Designing a Minibinder for Archaeal Translation Initiation Factor 1A

The target is translation initiation factor 1A from Archaea, in a sequence that may be one domain of it.
Target sequence: MPEDEEKKVRIRLPNKENGEMLGLVLRRLGGLWLEVKCSDDKIRKARIPGSRRRIRVYGGDVVIVKPWYGLQPETRADVIWKYRKHRVRHLLDTQYEQAIRELIPEDMHSKYLS
Starting binder, 75 residues: DEELKEEIINSLIELSDMSDISDEEAKKVDELILRVQNGKKVTVKYFKRKAKKLKYKKGYVKKQVKKIIRLLKQQ

Modelled complex:
Amino acid sequence: MPEDEEKKVRIRLPNKENGEMLGLVLRRLGGLWLEVKCSDDKIRKARIPGSRRRIRVYGGDVVIVKPWYGLQPETRADVIWKYRKHRVRHLLDTQYEQAIRELIPEDMHSKYLS
Amino acid sequence: DEELKEEIINSLIELSDMSDISDEEAKKVDELILRVQNGKKVTVKYFKRKAKKLKYKKGYVKKQVKKIIRLLKQQ
Repeated sequence: MPEDEEKKVRIRLPNKENGEMLGLVLRRLGGLWLEVKCSDDKIRKARIPGSRRRIRVYGGDVVIVKPWYGLQPETRADVIWKYRKHRVRHLLDTQYEQAIRELIPEDMHSKYLS
Repeated sequence: DEELKEEIINSLIELSDMSDISDEEAKKVDELILRVQNGKKVTVKYFKRKAKKLKYKKGYVKKQVKKIIRLLKQQ
């Protein structure tokens, strides 16, 4: 008998050992800077590092961020990954279910998580 | 080898999530990810055929495609 096949692609998760966490991009600030609501309930100015300049990020995107080490880790971060829009809902099947539900405003849950 | 299978899956996921590929290209990569997740083999030839348009990409996509091919050759 065939096993039940997986129907969902696995999804990249933040690496907590490296300080990575989920974020919701609130708006672009100009240059390579973004305002990001992070899953630790802090709002950070996040930048797209030079090695990541090909990542195109807009308001409403879900990202992985890494707070800066040392200087201003509670207010500054780097963007290290952006989720493709239709993949965000796959976070519901991971250890990040609660984090993504809290990160996205309830009135937008049908858009991101259905 | 289970470690190699996991590296292949993770590398394909990174490719599928890249901003510089289209939604159509990402869906074809997703099909490859599901194939490997379900224990089926993806050969270099099969990958190149399914991801045909990606061989002309530049930058991070090109680097990731080369990495995936290297991993598939190790099967």
Nothing here was measured in the laboratory: every structure and every effect on binding is a computed prediction.

The first mutant takes the starting design as its parent and carries three substitutions: E14->K in helix 1, L34->M in helix 2 and Y60->F in helix 5. The model cannot place this parent reliably on the target, so no contacts can be assigned to the old residues. What happens when a charge is reversed, a nonpolar side chain is reshaped and a hydroxyl is removed together?

Prediction: the mutant is less likely to bind, by the model, and the parent is kept. It has no reliable placement either, so contacts explain nothing. E14->K might matter, since the target is rich in arginine and lysine and a new positive charge could be repelled, but the three changes are not separated.

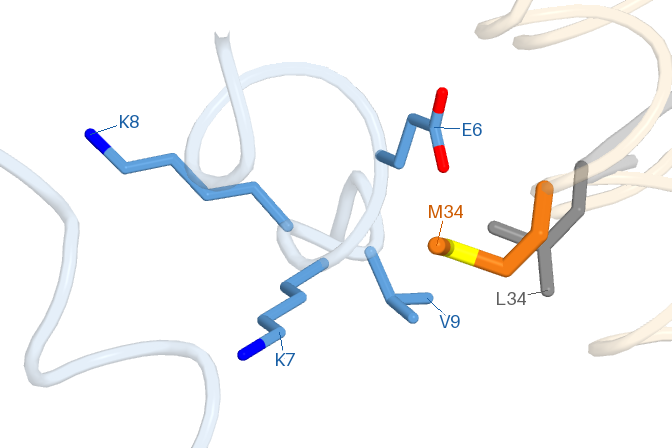
Close-up of L34->M, with the old side chain in gray, the new one in orange and the target's E6, K7, K8 and V9 in blue. Only one of the repeated predictions is pictured each time, with dashes for its possible hydrogen bonds; the text counts only contacts that most of the models share.

From the same parent, the next mutant combines I13->F and S16->M in helix 1 with K53->F in helix 4. Again the old residues have no dependable contacts. Do three larger or more nonpolar side chains help?

Prediction: by the model, this mutant is less likely to bind than the parent, which stays in place. The new side chains have no trustworthy contacts. Added bulk may fit poorly, but which of the three is responsible cannot be told.

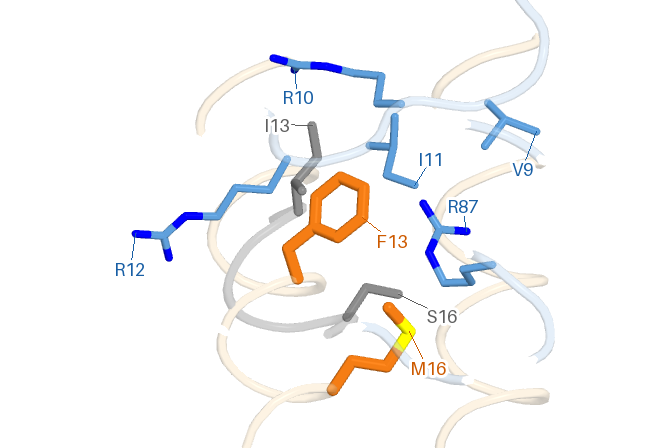
Close-up of I13->F and S16->M, with the target's V9, R10, I11, R12 and R87.

Now a single substitution, I9->E, in helix 1 of the unchanged parent. I9 is nonpolar, and its contacts are still unknown. Can a negative charge take its place?

Prediction: no gain. The mutant is less likely to bind, by the model, and is set aside. The placement remains unreliable; a plausible reason is that this position prefers a nonpolar side chain to a charged one.

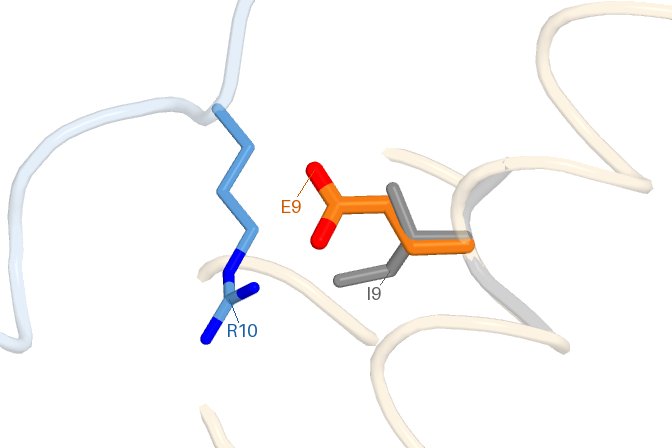
Close-up of I9->E, the old binder laid onto the new pose, with the target's R10.

The same position changes again, this time with company: I9->T in helix 1, L34->A in helix 2 and K40->R in the loop after helix 2. None of the old residues has a contact that can be relied on. How does the mutant fare with two smaller side chains and one positive charge exchanged for another?

Prediction: it is less likely to bind, by the model, so the parent carries on. Both I9->T and L34->A trim nonpolar surface, which may cost something, but the combination does not show where the loss arises.

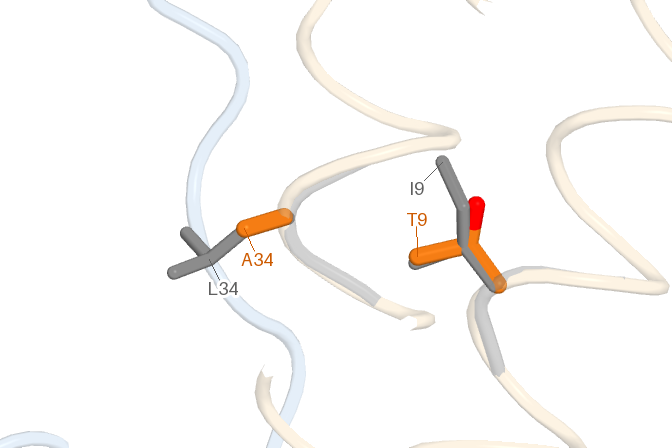
Close-up of L34->A and I9->T, the old binder laid onto the new pose, with no target residue close enough to be drawn.

E14 returns, alone. The substitution E14->A in helix 1 removes the negative charge without adding a positive one. With the parent's contacts still unresolved, is the charge dispensable?

Prediction: apparently not, as the mutant is less likely to bind, by the model, and the parent remains. No reliable contact accounts for this. A negative charge may simply be useful near so basic a target.

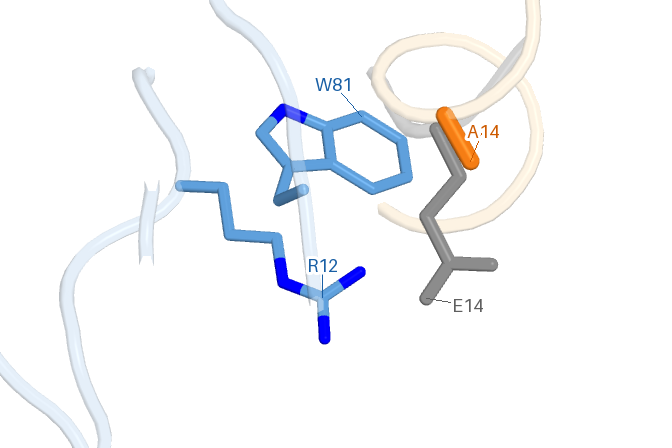
Close-up of E14->A, with the target's R12 and W81.

Next comes D30->K, a charge reversal in helix 2. The contacts of D30 are unknown at this stage. Would lysine serve as well as aspartate?

Prediction: the model makes this mutant less likely to bind, and the substitution is not carried forward. Neither version is placed with confidence, but repulsion between the new lysine and the target's many basic residues is a reasonable inference.

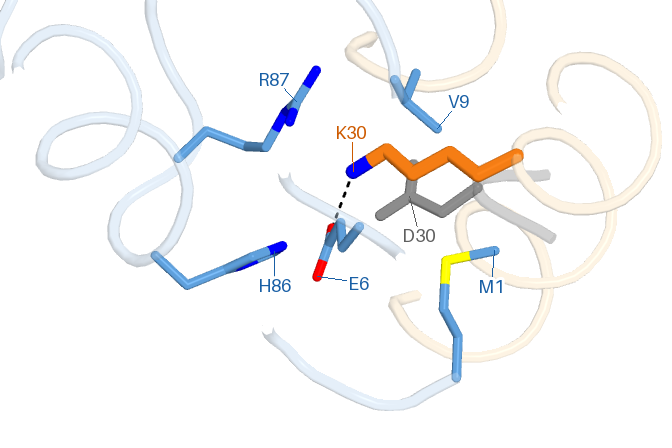
Close-up of D30->K, with the target's M1, E6, V9, H86 and R87.

D23->E, at the start of helix 2, keeps the negative charge and lengthens the side chain. The old aspartate has no dependable contact to compare. Does the extra length matter?

Prediction: hardly. The mutant is about as likely to bind as the parent, by the model, and the parent is retained. Contacts are unresolved on both sides, though the unchanged charge may be why so little happens.

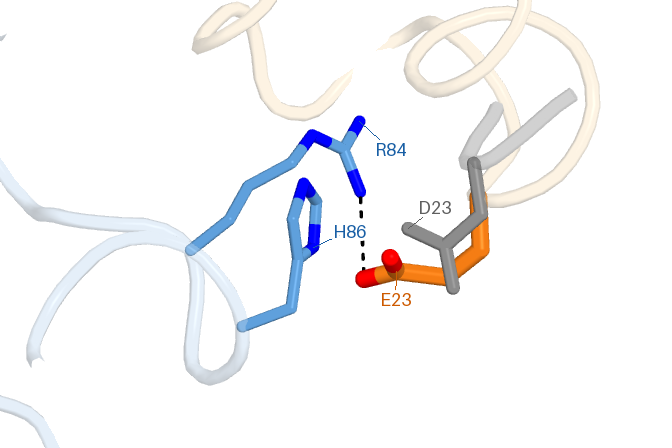
Close-up of D23->E, with the target's R84 and H86.

In D17->L, near the end of helix 1, a charged side chain gives way to a nonpolar one of moderate size. D17 has no contact that can yet be trusted. Is this a good place for leucine?

Prediction: the mutant is less likely to bind, by the model, and the parent stands. Placement is still uncertain; losing a negative charge that could pair with a basic target residue is one possible reason.

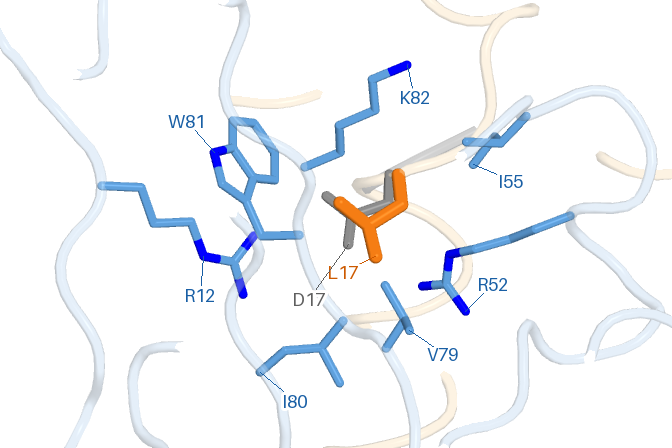
Close-up of D17->L, the old binder laid onto the new pose, with the target's R12, R52, I55, V79, I80, W81 and K82.

One position earlier, S16->A removes only a hydroxyl from helix 1. S16 has no reliable contact in the parent. Can so small a substitution matter?

Prediction: the mutant is far more likely to bind, by the model, and becomes the new parent. The binder now has a confident placement. A16 rests against the target's R87, and its backbone hydrogen-bonds to R84. That bond does not use the side chain, so the likelier benefit is a small, nonpolar residue beside R87. With no earlier placement to compare, this remains tentative.

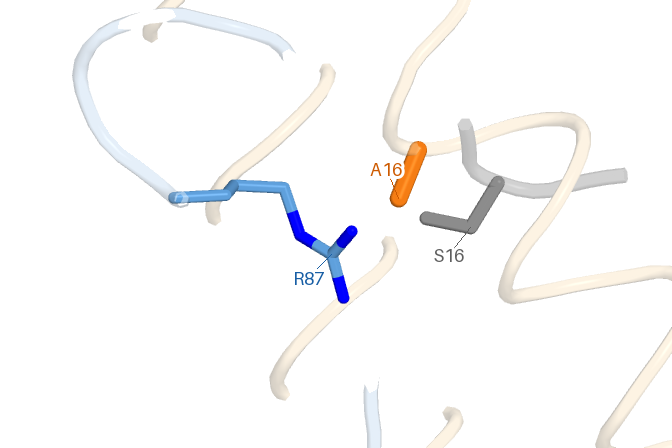
Close-up of S16->A, with the target's R87.

With contacts now visible, consider I33->D in helix 2. In the parent, I33 lies against the target's V9. What follows if that nonpolar side chain becomes charged?

Prediction: the mutant is far less likely to bind, by the model, and is dropped. D33 hydrogen-bonds to the backbone of R10, and D17 gains contact with Y83, but Q37 loses its hydrogen bond to the R10 backbone and N38 its contact with E5. The nonpolar match between I33 and V9 is probably worth more than the new polar bond.

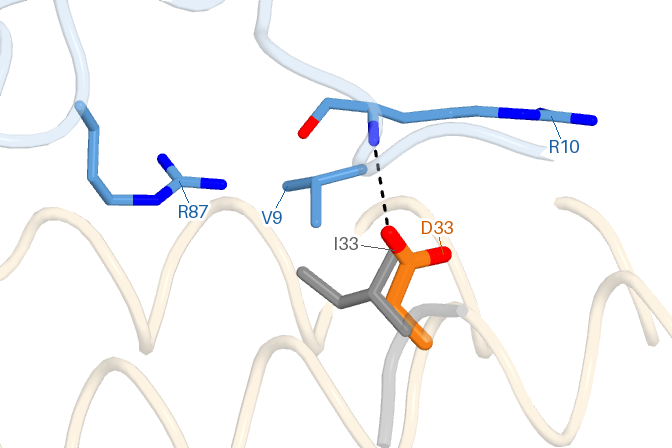
Close-up of I33->D, with the target's V9, R10 and R87.

Three substitutions follow: E6->Y and I13->F in helix 1, and S22->E in the loop before helix 2. In the parent, E6 forms a salt bridge with the target's R10, I13 lies against R10, I11 and R12, and S22 only grazes R84. Can aromatic rings replace the first two?

Prediction: by the model, this mutant is far less likely to bind, and the parent is unchanged. The confident placement disappears, leaving no new contacts to read. E6->Y gives up the charge that pairs with R10, a likely cost, but the loss belongs to the set.

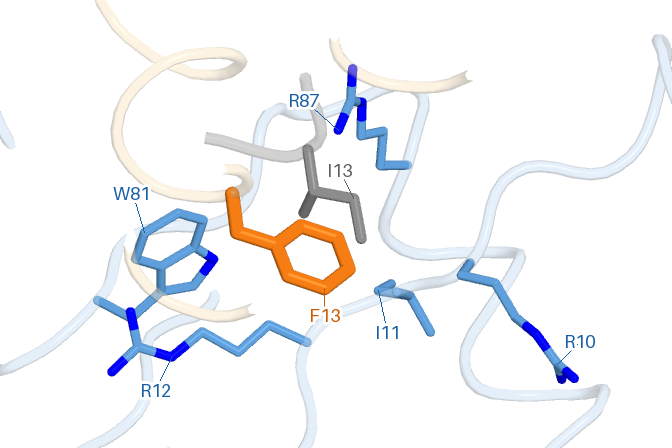
Close-up of I13->F, with the target's R10, I11, R12, W81 and R87.

E6->Y appears again, now with A26->K and N38->F in helix 2. The parent's E6 pairs with R10, A26 touches R84, and N38 touches E5 and E6 of the target while hydrogen-bonding to the backbone of that E6. Does this combination fare any differently?

Prediction: no; it too is far less likely to bind, by the model, and the parent stays. The placement is again lost. Besides the missing E6 charge, A26->K would bring a positive charge towards R84, but no single substitution can be blamed.

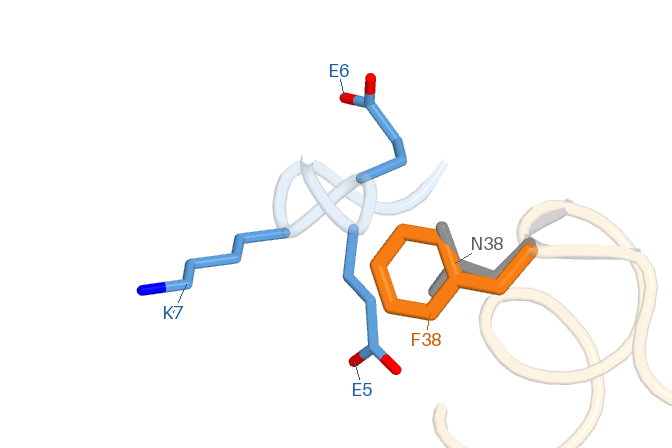
Close-up of N38->F, the variant laid onto the earlier design's pose, with the target's E5, E6 and K7.

I13->L is a gentler test in helix 1. I13 sits against the target's R10, I11 and R12, and leucine is just as nonpolar and almost the same size. Are the two interchangeable?

Prediction: far from it. The mutant is far less likely to bind, by the model, and is not kept. L13 still meets R10 and I11 but not R12. Elsewhere, S19 loses its hydrogen bond to K82, I33 its contact with V9 and N38 its contact with E5, while D17 gains Y83. Since polarity and size barely change, side-chain shape is the likely reason.

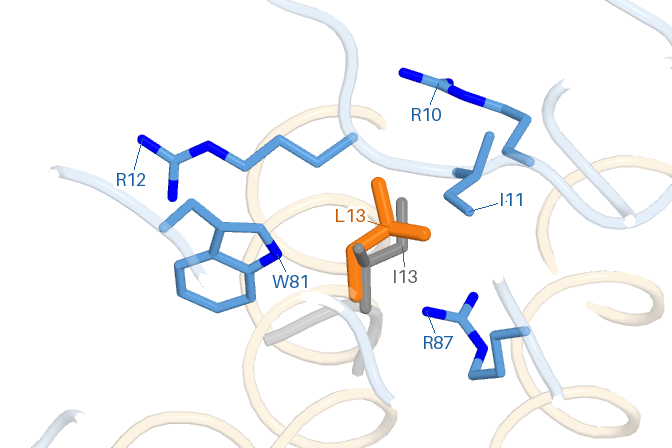
Close-up of I13->L, with the target's R10, I11, R12, W81 and R87.

D23->E is now repeated in the improved parent, where D23 forms a salt bridge with the target's R84 and both touches and hydrogen-bonds to H86. Will glutamate do the same work?

Prediction: nearly. The mutant is about as likely to bind, by the model, and the parent is retained. E23 keeps the salt bridge and the contact with H86 but loses the hydrogen bond, so the preserved charge probably matters most.

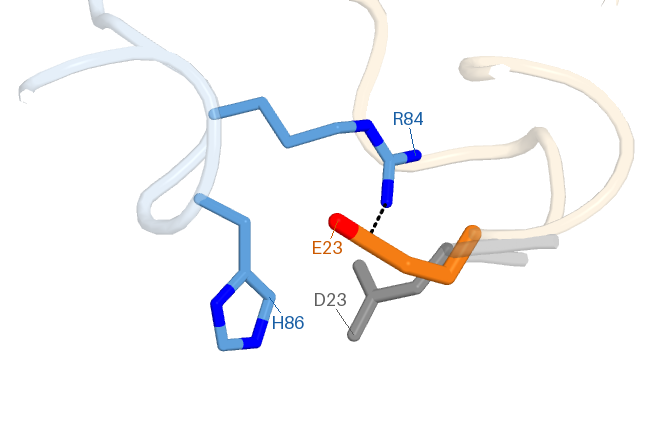
Close-up of D23->E, with the target's R84 and H86.

The next mutant joins S19->D in the loop after helix 1, A26->S in helix 2 and Y60->E in helix 5. In the parent, S19 hydrogen-bonds to the target's K82, A26 touches R84 and Y60 touches R54. What do two new negative charges and one hydroxyl do?

Prediction: the mutant is more likely to bind, by the model, and becomes the parent. D19 forms a salt bridge with K82 and a hydrogen bond to the backbone of R56. S26 touches R84 and H86 and hydrogen-bonds to H86; E60 adds a salt bridge to its contact with R54. K27 also reaches H86, while A16 loses its backbone bond to R84. Opposite charges pairing is a likely source of the gain, though the three shares are unknown.

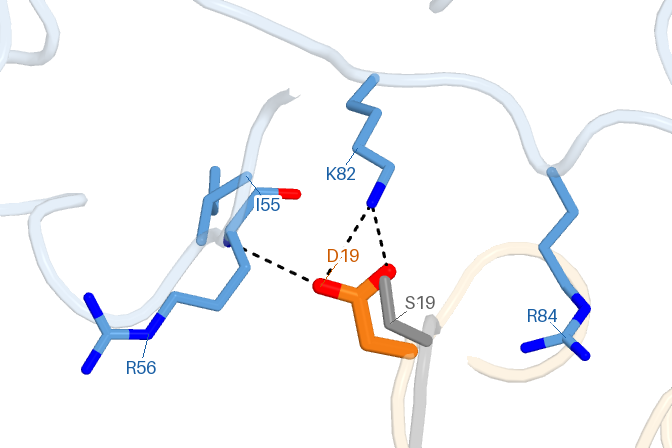
Close-up of S19->D, with the target's I55, R56, K82 and R84.

From this new parent, D1->S at the starting loop, S11->A in helix 1 and E25->D in helix 2 are made together. None of the old residues keeps a lasting contact with the target. Does changing them matter?

Prediction: the mutant is about as likely to bind as the parent, by the model, and the parent remains. The new residues make no lasting contact either, which fits the small effect.

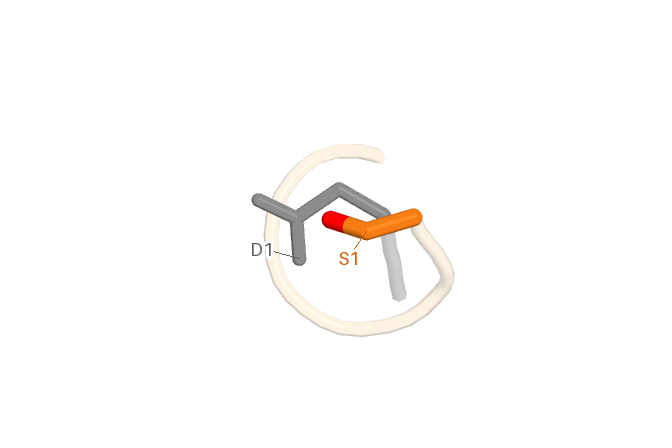
Close-up of D1->S, with no target residue close enough to be drawn.

Y56->K, in helix 4, exchanges an aromatic side chain for a positive one. Y56 has no lasting contact with the target. Is the position sensitive?

Prediction: there is little to choose between the two; the mutant is about as likely to bind, by the model, and the substitution is not adopted. K56 also stays clear of the target, so its charge probably has little to act on.

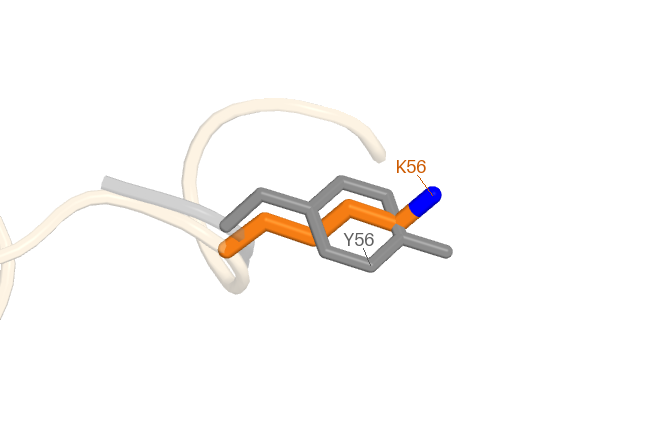
Close-up of Y56->K, with no target residue close enough to be drawn.

Finally for this parent, consider D17->S at the end of helix 1 with I21->W and S22->D in the following loop. D17 forms a salt bridge with the target's R87, hydrogen-bonds to W81 and to the backbone of R84, and touches W81, Y83 and R87. I21 bonds to R84 through its backbone, and S22 has only a marginal contact with R84. Can serine cover for D17?

Prediction: the mutant is far less likely to bind, by the model, and the parent survives. S17 keeps only its contact with W81. W21 retains the backbone bond, D22 remains marginal, and I13 loses R12. The missing charge at position 17 is the likeliest cost, though the other two substitutions may contribute.

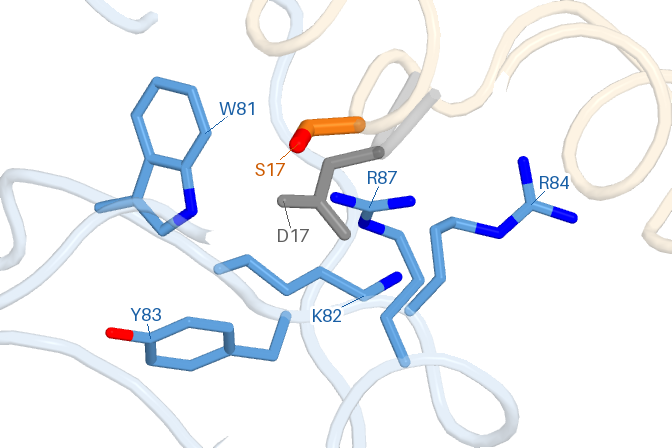
Close-up of D17->S, with the target's W81, K82, Y83, R84 and R87.

The best design overall is therefore the parent carrying S16->A, S19->D, A26->S and Y60->E. By the model, it is far more likely to bind than the starting design, and its placement is confident.
Final binder: DEELKEEIINSLIELADMDDISDEESKKVDELILRVQNGKKVTVKYFKRKAKKLKYKKGEVKKQVKKIIRLLKQQ

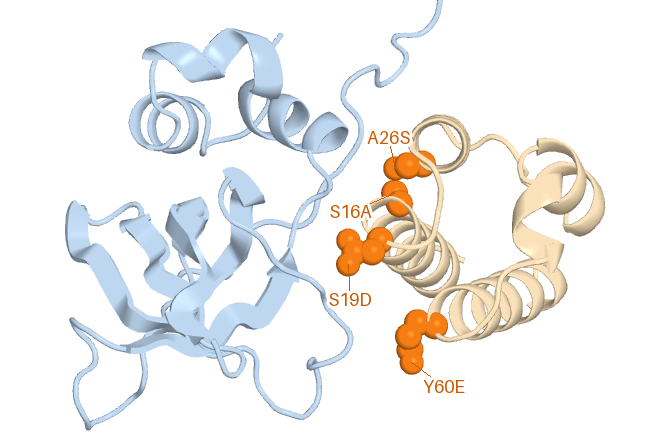
The whole final complex, with the target in pale blue, the binder in pale orange and the side chains that differ from the start as orange spheres.

What the predictions favor for this target is a binder with negative charges set around a small nonpolar core. The target offers R10, R54, K82, R84 and R87, and the final binder answers with E6, E60, D19, D23 and, for R87, both D17 and D30. Position 23 accepts aspartate or glutamate. At 17, leucine alone is unfavorable and serine fails in a group; at 30, lysine is unfavorable. E14, which lies against W81, is also best left alone: alanine there is predicted to be worse.

The nonpolar positions call for shape as well as greasiness. I13 should stay isoleucine, since even leucine is strongly disfavored, and I33 should stay nonpolar against V9. I9 does not tolerate glutamate. L34, beside K7, K8 and V9, is probably best kept, although its replacements were tested only in groups. Position 16 favors small alanine over serine; methionine there was tried only in company.

Polar residues finish the edge: S26 bonds to H86, while Q37 and N38 bond to the target's backbone. K40 is the useful exception to the negative pattern, because it pairs with the target's E5. The predictions advise against placing positive charge near the arginines, charge against V9, or aromatic rings at E6, where tyrosine failed twice, both times in a group. Positions away from the target, such as Y56, appear to offer little to gain.